# Substitutions in a nanobody against a CRM domain-containing protein

The starting design is a nanobody modelled against a CRM domain-containing protein from an Oscillospiraceae bacterium, which it meets with its three CDR loops and part of its framework. All structures and outcomes are computed, not measured: each effect comes from comparing predicted interfaces. Residues are numbered sequentially along each chain, not by an antibody scheme.

Target: MTSKERAALRGQANTIEPLFQVGKGGLSDTLISQVVDALNKRELIKLKVLLESSPITPREAADEIAKQTDSEVIQVVGGSMIFYKYNPELHQAEKTKSKKNSTKTKGKPKKK

Starting design: EVQLVESGGGLVQAGGSLRLSCVASGIIDNLDYMAWYRQPPGNERDWVATIIRDSITYADSVKGRFTVSRDNAKNTLYLQMNSLEPEDTATYYCWDYLRNIWGQGTLVTVSS

In silico complex, binder last:
């Protein structure tokens, strides 16, 4: 991932709220399954670590979550953690639309 | 396109109950990836609950008092709020996190 792409993802993440919080229970298998499920449906998500109750730092939590979910940490600021995972299945519908010429004139902003 | 409209807010005495509704309209598959947030007057948004398929998680401040349910046939998400306290006073929002779409909010005022 390029620095430009990473910066764009950070900008997009500023518009979303944390999906849920990591607290006293830390990183459970249930939490990881929920994150995997969320990432399969949305490629960019935000989580929050409750700093006063979490047994691990936000950076440690982010690295471990990314490892177990096979995702990329885009940013860790304070207690907020941003994750990205490309899902090619979310982009397959766009591939059925040929975008090469003017014969596809319906103003479709999609790149693929 | 999808729109979310919350309703059911109002003035209620401490110890009372309210049931909020969030009606989704437009093209929507299921209410499997939703959240409730609230914003107390003059404060930041406060996470309330998150729904991921069959898994529902609650903020500690509302556990045991608030219950999320849904009726997919009616495209409606519910928040049952029991044992209300003045600190529950807020504008309540539903959030479709897949589409990053928020409702306009419904005001709940809890008087002592």
């Amino acid at each position: 991932m390029t620095s430009k792409e990473r910066a764009a993802l950070r900008g997009q993440a500023n518009t979303i709220e944390p999906l849920f919080q990591v607290g006293k229970g830390g990183l459970s298998d249930t939490l990881i399954s929920q994150v995997v499920d969320a990432l399969n449906k949305r490629e960019l998500i935000k989580l929050k670590v409750l700093l006063e109750s979490s047994p691990i730092t936000p950076r440690e939590a982010a690295d471990e979550i990314a490892k177990q979910t096979d995702s990329e940490v885009i940013q860790v600021v304070g207690g907020s953690m941003i994750f990205y995972k490309y899902n090619p299945e979310l982009h397959q519908a766009e591939k059925t639309k040929s975008k090469k010429n003017s014969t596809k004139t319906k103003g479709k902003p999609k790149k693929k | 396109e999808v729109q979310l409209v919350e309703s059911g807010g109002g003035l209620v005495q401490a110890g009372g109950s309210l049931r909020l509704s969030c009606v989704a309209s437009g093209i929507i598959d299921n209410l499997d990836y939703m959240a409730w947030y609230r914003q107390p007057p003059g404060n930041e948004r406060d996470w309330v609950a998150t729904i991921i398929r069959d898994s529902i998680t609650y903020a500690d401040s509302v556990k045991g008092r608030f219950t999320v349910s849904r009726d997919n046939a009616k495209n409606t998400l519910y928040l049952q709020m029991n044992s209300l306290e003045p600190e529950d006073t807020a504008t309540y929002y539903c959030w479709d996190y897949l589409r990053n779409i928020w409702g306009q909010g419904t005001l709940v005022t809890v008087s002592s």

Binder Tyr37, Arg45, Trp47, Thr50, Trp95 and Trp102 line the target loop from Glu17 to Gln21. Binder Tyr33, Ile52, Arg53 and Ser55 face the target helix bearing Gln34, Asp37 and Lys41. In CDR3, Tyr97 and Leu98 reach target Arg42, and Asn100 reaches target Thr15.

## 1. Y97E/N100L

By the model, Y97E/N100L is far less likely to bind than the starting design. Binder Tyr97 originally rests against target Leu19 and Ala38, while binder Asn100 hydrogen-bonds to the backbone of target Thr15. The variant has no reliable placement. A charge beside nonpolar residues or the loss of the amide could be responsible.

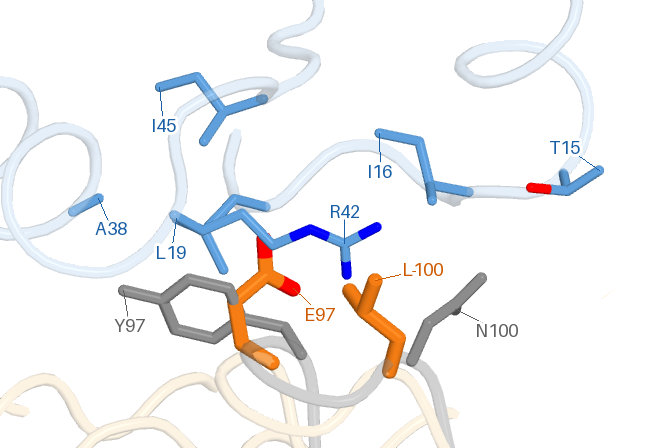
Y97E/N100L is overlaid on the earlier pose near target Thr15, Leu19, Ala38 and Arg42, with old side chains gray, new ones orange and target residues blue. Throughout, dashed lines are the polar contacts of just the one model drawn; the text counts only contacts that most of the models share.

## 2. Y97L/L98R

Y97L/L98R makes predicted binding much less likely. Binder Leu98 lies against target Lys41 and Arg42, so arginine may be repelled there. Leucine at 97 may also fit target Leu19 poorly, but the new arrangement is too uncertain to tell.

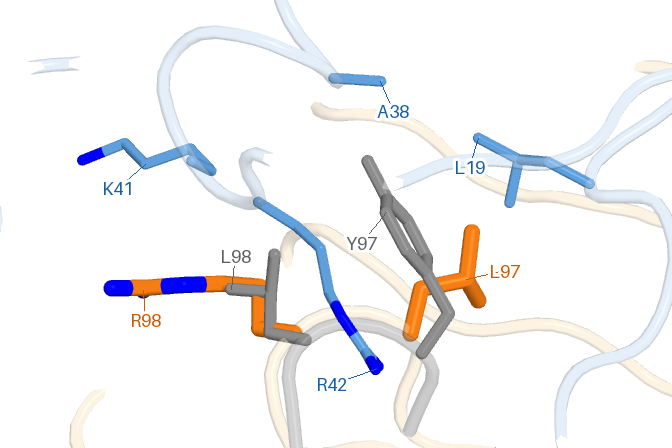
Y97L/L98R is overlaid on the earlier pose beside target Leu19, Ala38, Lys41 and Arg42.

## 3. R53K/Y97F

With R53K/Y97F, the modelled likelihood of binding is about unchanged. Binder Lys53 preserves the salt bridge to target Asp37. Binder Phe97 still touches target Leu19 and hydrogen-bonds through its backbone to Arg42, while contact with target Ala38 passes to binder Ile52. The tyrosine hydroxyl appears dispensable, but the starting design remains the running best.

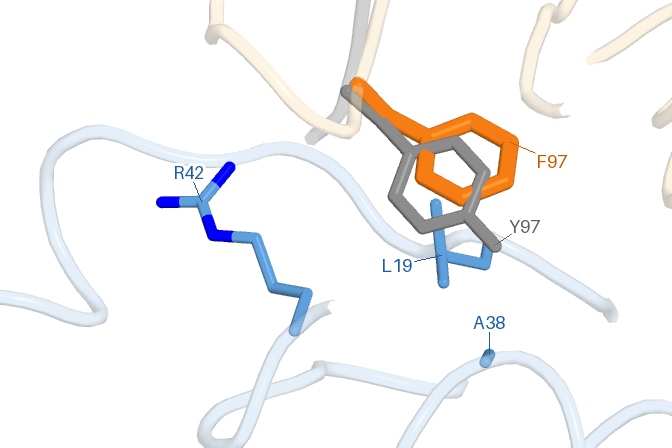
Y97F is shown with target Leu19, Ala38 and Arg42.

## 4. I52E/N100L

The model rates I52E/N100L far less likely to bind. Binder Ile52 sits against target Phe20, Gln34 and Asp37, where glutamate would bring negative charge next to an aromatic ring and another acid. N100L again removes a hydrogen-bonding amide. No dependable complex emerges, and either substitution may contribute.

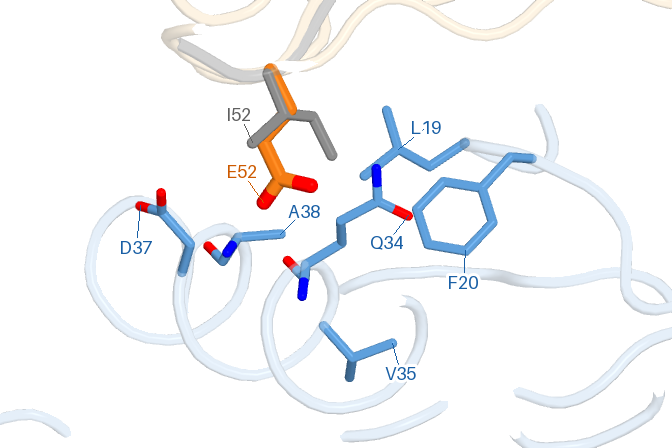
I52E is overlaid on the earlier pose among target Phe20, Gln34 and Asp37.

## 5. Y97L/R99E

Y97L/R99E sharply lowers the predicted chance of binding and leaves the orientation unresolved. Binder Arg99 has no consistent target contact, which points suspicion at replacing the ring beside target Leu19 and Ala38 with leucine. An indirect effect of the charge reversal remains possible.

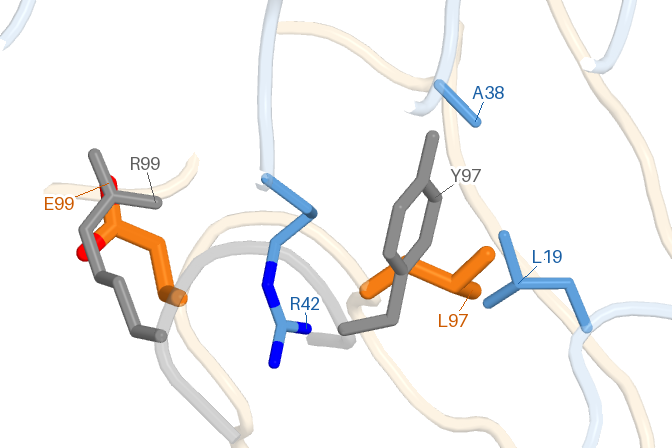
Y97L/R99E is shown with target Leu19, Ala38 and Arg42.

## 6. R53N/Y97M

R53N/Y97M is less likely to bind, by the model. Asparagine cannot keep the salt bridge from binder position 53 to target Asp37, and flexible methionine may cover target Leu19 less well than tyrosine. Both are inferences, as the new contacts are uncertain.

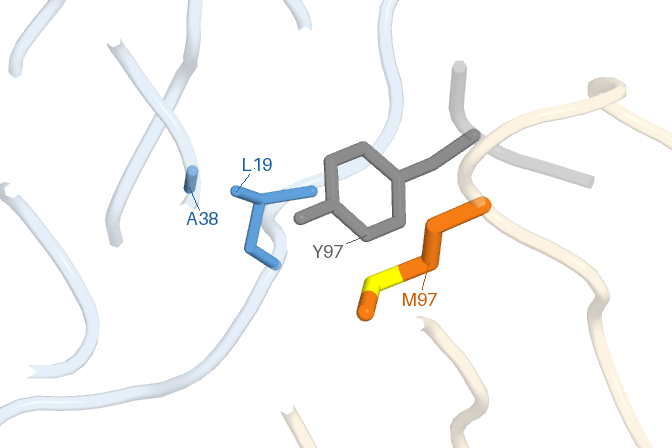
Y97M is shown beside target Leu19 and Ala38.

## 7. L98F/N100M

For L98F/N100M, the computed likelihood of binding falls steeply, and no clear binding mode remains. Phenylalanine may be too bulky where binder Leu98 meets target Lys41 and Arg42. Methionine cannot reproduce the amide's hydrogen bond to target Thr15.

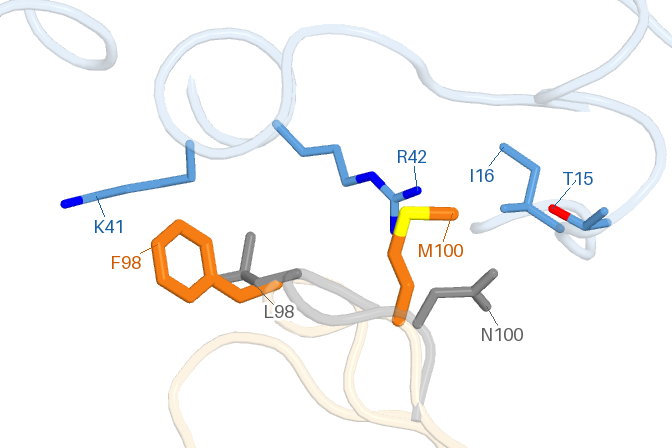
L98F/N100M is overlaid on the earlier pose near target Thr15, Ile16, Lys41 and Arg42.

## 8. S55T/W95K

S55T/W95K leaves the nanobody much less likely to bind in the model, which cannot place it reliably. Binder Trp95 covers target Glu17 and Leu19 with a broad ring that lysine lacks. That seems the likelier cause, since threonine at 55 retains a hydroxyl that could still reach target Gln34.

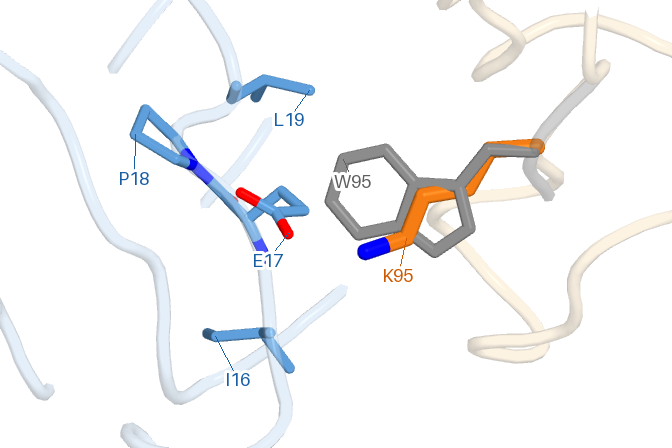
W95K is overlaid on the earlier pose along target Ile16, Glu17, Pro18 and Leu19.

## 9. Y97T/L98I

Y97T/L98I is more likely to bind, by the model, and becomes the running best. Binder Thr97 keeps contact with target Leu19 but not Ala38, and binder Ile98 stays against target Lys41. Their contacts with target Arg42 drop out of this structure, as does the hydrogen bond from binder Ser55 to target Gln34. These losses do not explain the gain. The beta-branched side chains may favor a suitable CDR3 shape, though neither can be credited alone.

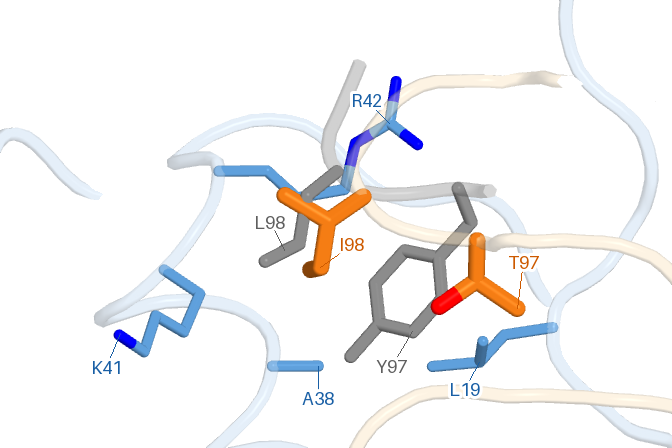
Y97T/L98I is shown with target Leu19, Ala38, Lys41 and Arg42.

## 10. Y33K/I56H

Adding Y33K/I56H to the new running best makes binding far less likely in the prediction. Binder Tyr33 leans on target Asp37 and Lys41, whereas binder Ile56 only grazes target Gln34. Lysine at 33 may sacrifice packing and repel target Lys41, although the variant's geometry is unresolved.

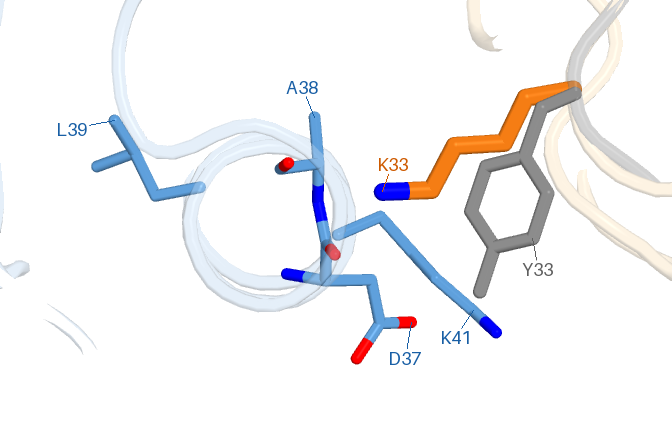
Y33K is overlaid on the earlier pose beside target Asp37, Ala38 and Lys41.

## 11. Y33I/I52F

Y33I/I52F raises the modelled likelihood of binding, and both substitutions are carried forward. Binder Ile33 keeps contact with target Asp37 and trades Lys41 for Ala38. Binder Phe52 stays on target Gln34, leaves Asp37 and reaches Leu19 and Phe20. Binder Asp32 gains a salt bridge to target Lys41, and binder Ser55 regains its hydrogen bond. The pair plausibly matches nonpolar surfaces better while freeing the lysine to meet an acid.

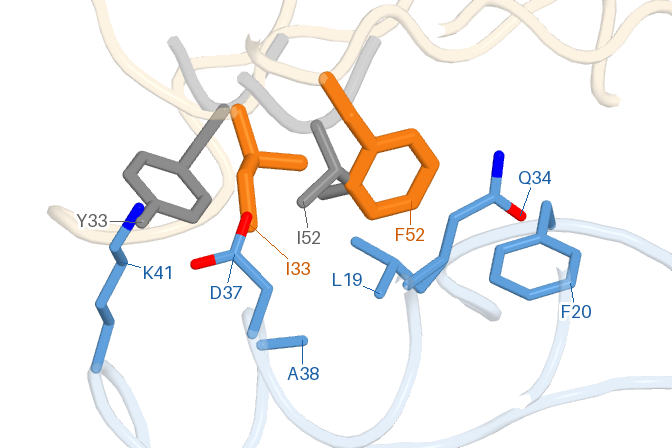
Y33I/I52F is shown with target Leu19, Phe20, Gln34, Asp37, Ala38 and Lys41.

## 12. R53S/N100D

R53S/N100D is predicted to be far less likely to bind, with no settled position on the target. In the running best, binder Arg53 lacks a stable contact and binder Asn100 only brushes target Thr15, Ile16 and Arg42, so the contacts explain little. The shift toward negative charge may be unfavorable near target Glu17 and Asp37.

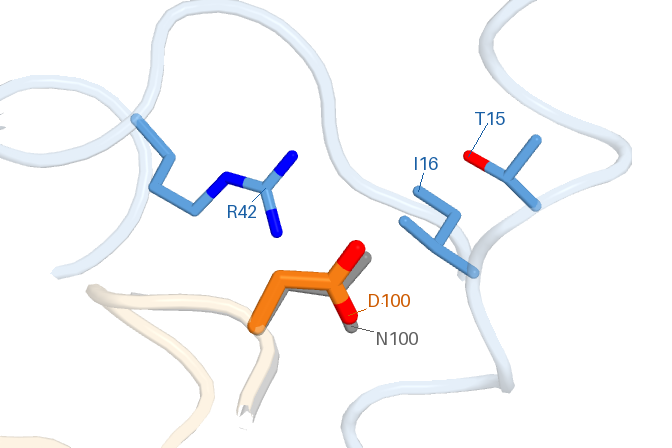
N100D is overlaid on the earlier pose near target Thr15, Ile16 and Arg42.

## 13. T57R/N100D

With T57R/N100D, the model finds binding much less likely and gives no trustworthy arrangement. Arginine replaces a small binder residue resting on target Phe20, and aspartate adds charge near target Thr15. N100D is shared with the preceding design, making it a suspect without isolating it.

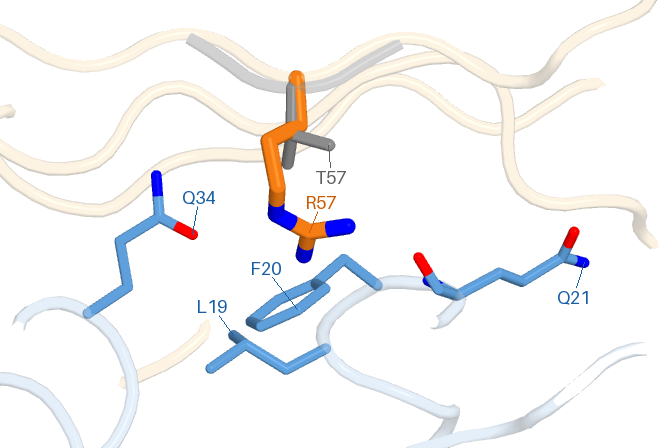
T57R is overlaid on the earlier pose beside target Phe20, Gln21 and Gln34.

## 14. D32I/T57S

D32I/T57S greatly reduces the computed chance of binding. Isoleucine cannot form the salt bridge that joins binder Asp32 to target Lys41, and serine at 57 offers less surface to target Phe20. The charge pair may be the larger loss, but the new interface is undetermined.

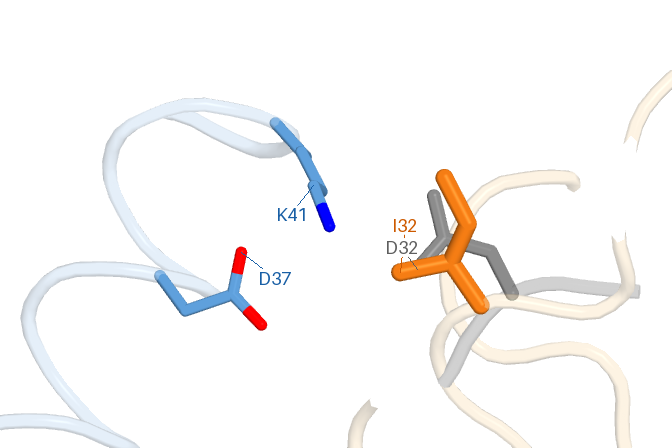
D32I is overlaid on the earlier pose near target Asp37 and Lys41.

## 15. T57W/T97S

The T57W/T97S design is far less likely to bind, according to the model. Tryptophan may crowd the site beside target Phe20, while serine lacks the methyl group that may help binder Thr97 fit against target Leu19. No reliable structure is available to distinguish these explanations.

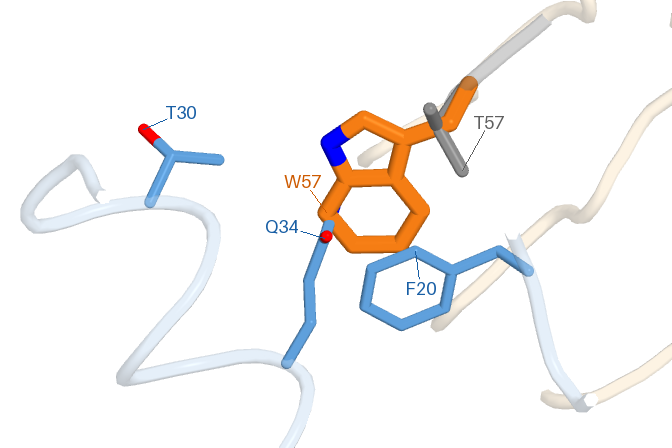
T57W is overlaid on the earlier pose among target Phe20, Thr30 and Gln34.

## 16. S55G/T57R

S55G/T57R makes predicted binding more likely and gives the new running best. Binder Arg57 retains contact with target Phe20, extends to Leu31 and hydrogen-bonds to Gln34. Binder Gly55 gives up the serine's hydrogen bond, but neighboring Asp54 now bonds to target Ser33 and Gln34. Packing against target Leu19 shifts from binder Thr50 and Phe52 to Trp95.

Arginine's long chain and polar tip seem suited to this mixed surface, and glycine may let CDR2 adjust. The contrast with design 13 suggests that N100D is harmful there, that Arg57 needs Gly55, or both.

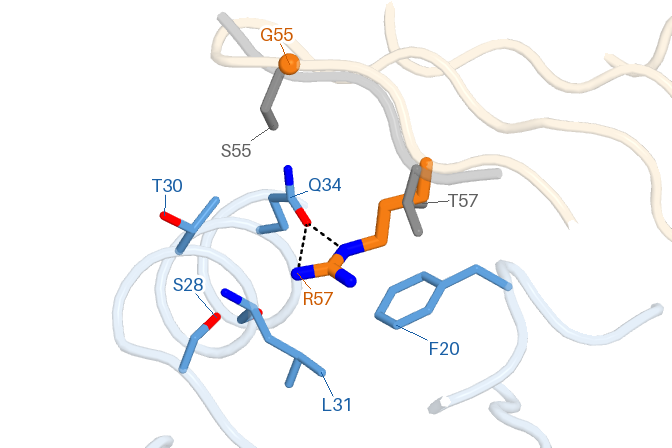
S55G/T57R is shown with target Phe20, Leu31 and Gln34.

## 17. I33Y/N100D

By the model, I33Y/N100D is far less likely to bind than the running best. Binder Tyr33 hydrogen-bonds to target Asp37 and moves from Ala38 back to Lys41, which loses its salt bridge to binder Asp32. Binder Asp100 exchanges the hydrogen bond to target Thr15 for a salt bridge with Arg42. The new polar contacts apparently do not repay those displaced, although the cost cannot be assigned to either substitution.

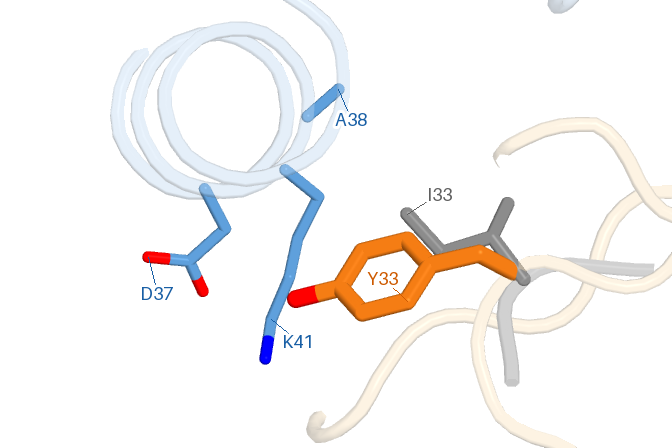
I33Y is shown with target Asp37, Ala38 and Lys41.

## 18. F52T/R53V

F52T/R53V brings a large drop in the predicted likelihood of binding. Threonine removes the binder ring lying against target Phe20 and Gln34, and valine removes the salt bridge that binder Arg53 makes with target Asp37 in the running best. The variant cannot be placed with confidence, plausibly because CDR2 loses both kinds of anchor.

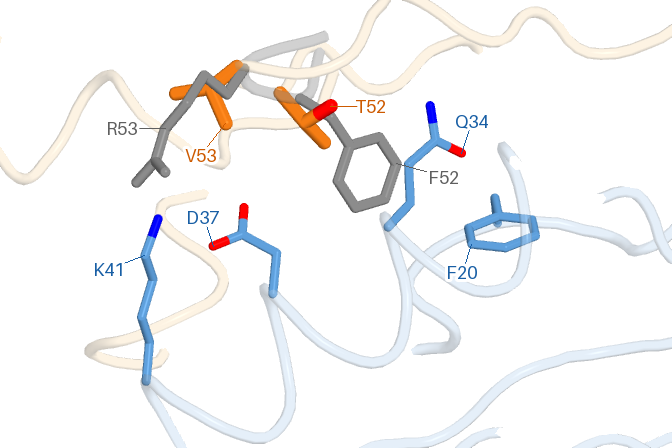
F52T/R53V is overlaid on the earlier pose near target Phe20, Gln34, Asp37 and Lys41.

## What the predictions favor

The best design overall is design 16, which carries Y33I/I52F/S55G/T57R/Y97T/L98I and is far more likely to bind than the starting design, by the model.

Final design: EVQLVESGGGLVQAGGSLRLSCVASGIIDNLDIMAWYRQPPGNERDWVATIFRDGIRYADSVKGRFTVSRDNAKNTLYLQMNSLEPEDTATYYCWDTIRNIWGQGTLVTVSS

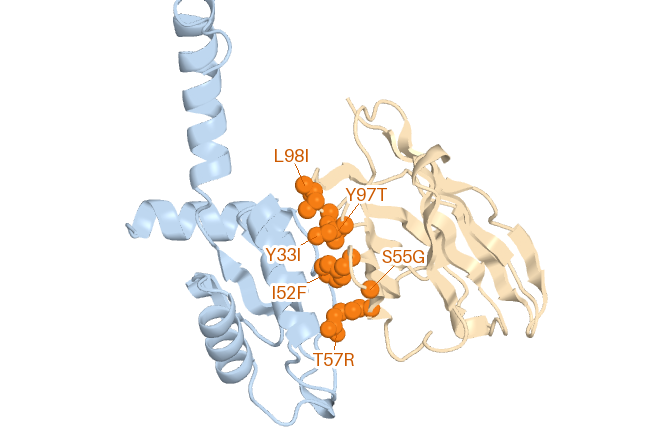
The whole final complex is shown with the target pale blue, the binder pale orange and the side chains that differ from the start as orange spheres.

Along the target loop from Glu17 to Gln21, the favored binder keeps an aromatic surface of Tyr37, Trp47, Trp95 and Trp102. Binder Tyr37, Trp47 and Thr50 also hydrogen-bond to that loop's backbone. Of these positions only 95 is varied, so support for the others is structural.

Toward the target helix and nearby Phe20, the predictions favor a compact nonpolar side chain at binder position 33, an aromatic ring at 52, and arginine at 57 together with glycine at 55. Polar partners surround this patch: binder Asp32 for target Lys41, binder Arg53 for target Asp37, and binder Asp54 for target Ser33 and Gln34. In CDR3, they favor beta-branched Thr97 and Ile98 against target Leu19, Lys41 and Arg42, with a neutral amide at 100 for the backbone of target Thr15.

The predictions argue against placing charges at binder packing positions 33, 52, 95, 97 and 98, removing the charges at 32 and 53, or replacing Asn100. Because every substitution is tested in a pair, these preferences are firmer for the combinations than for any single position.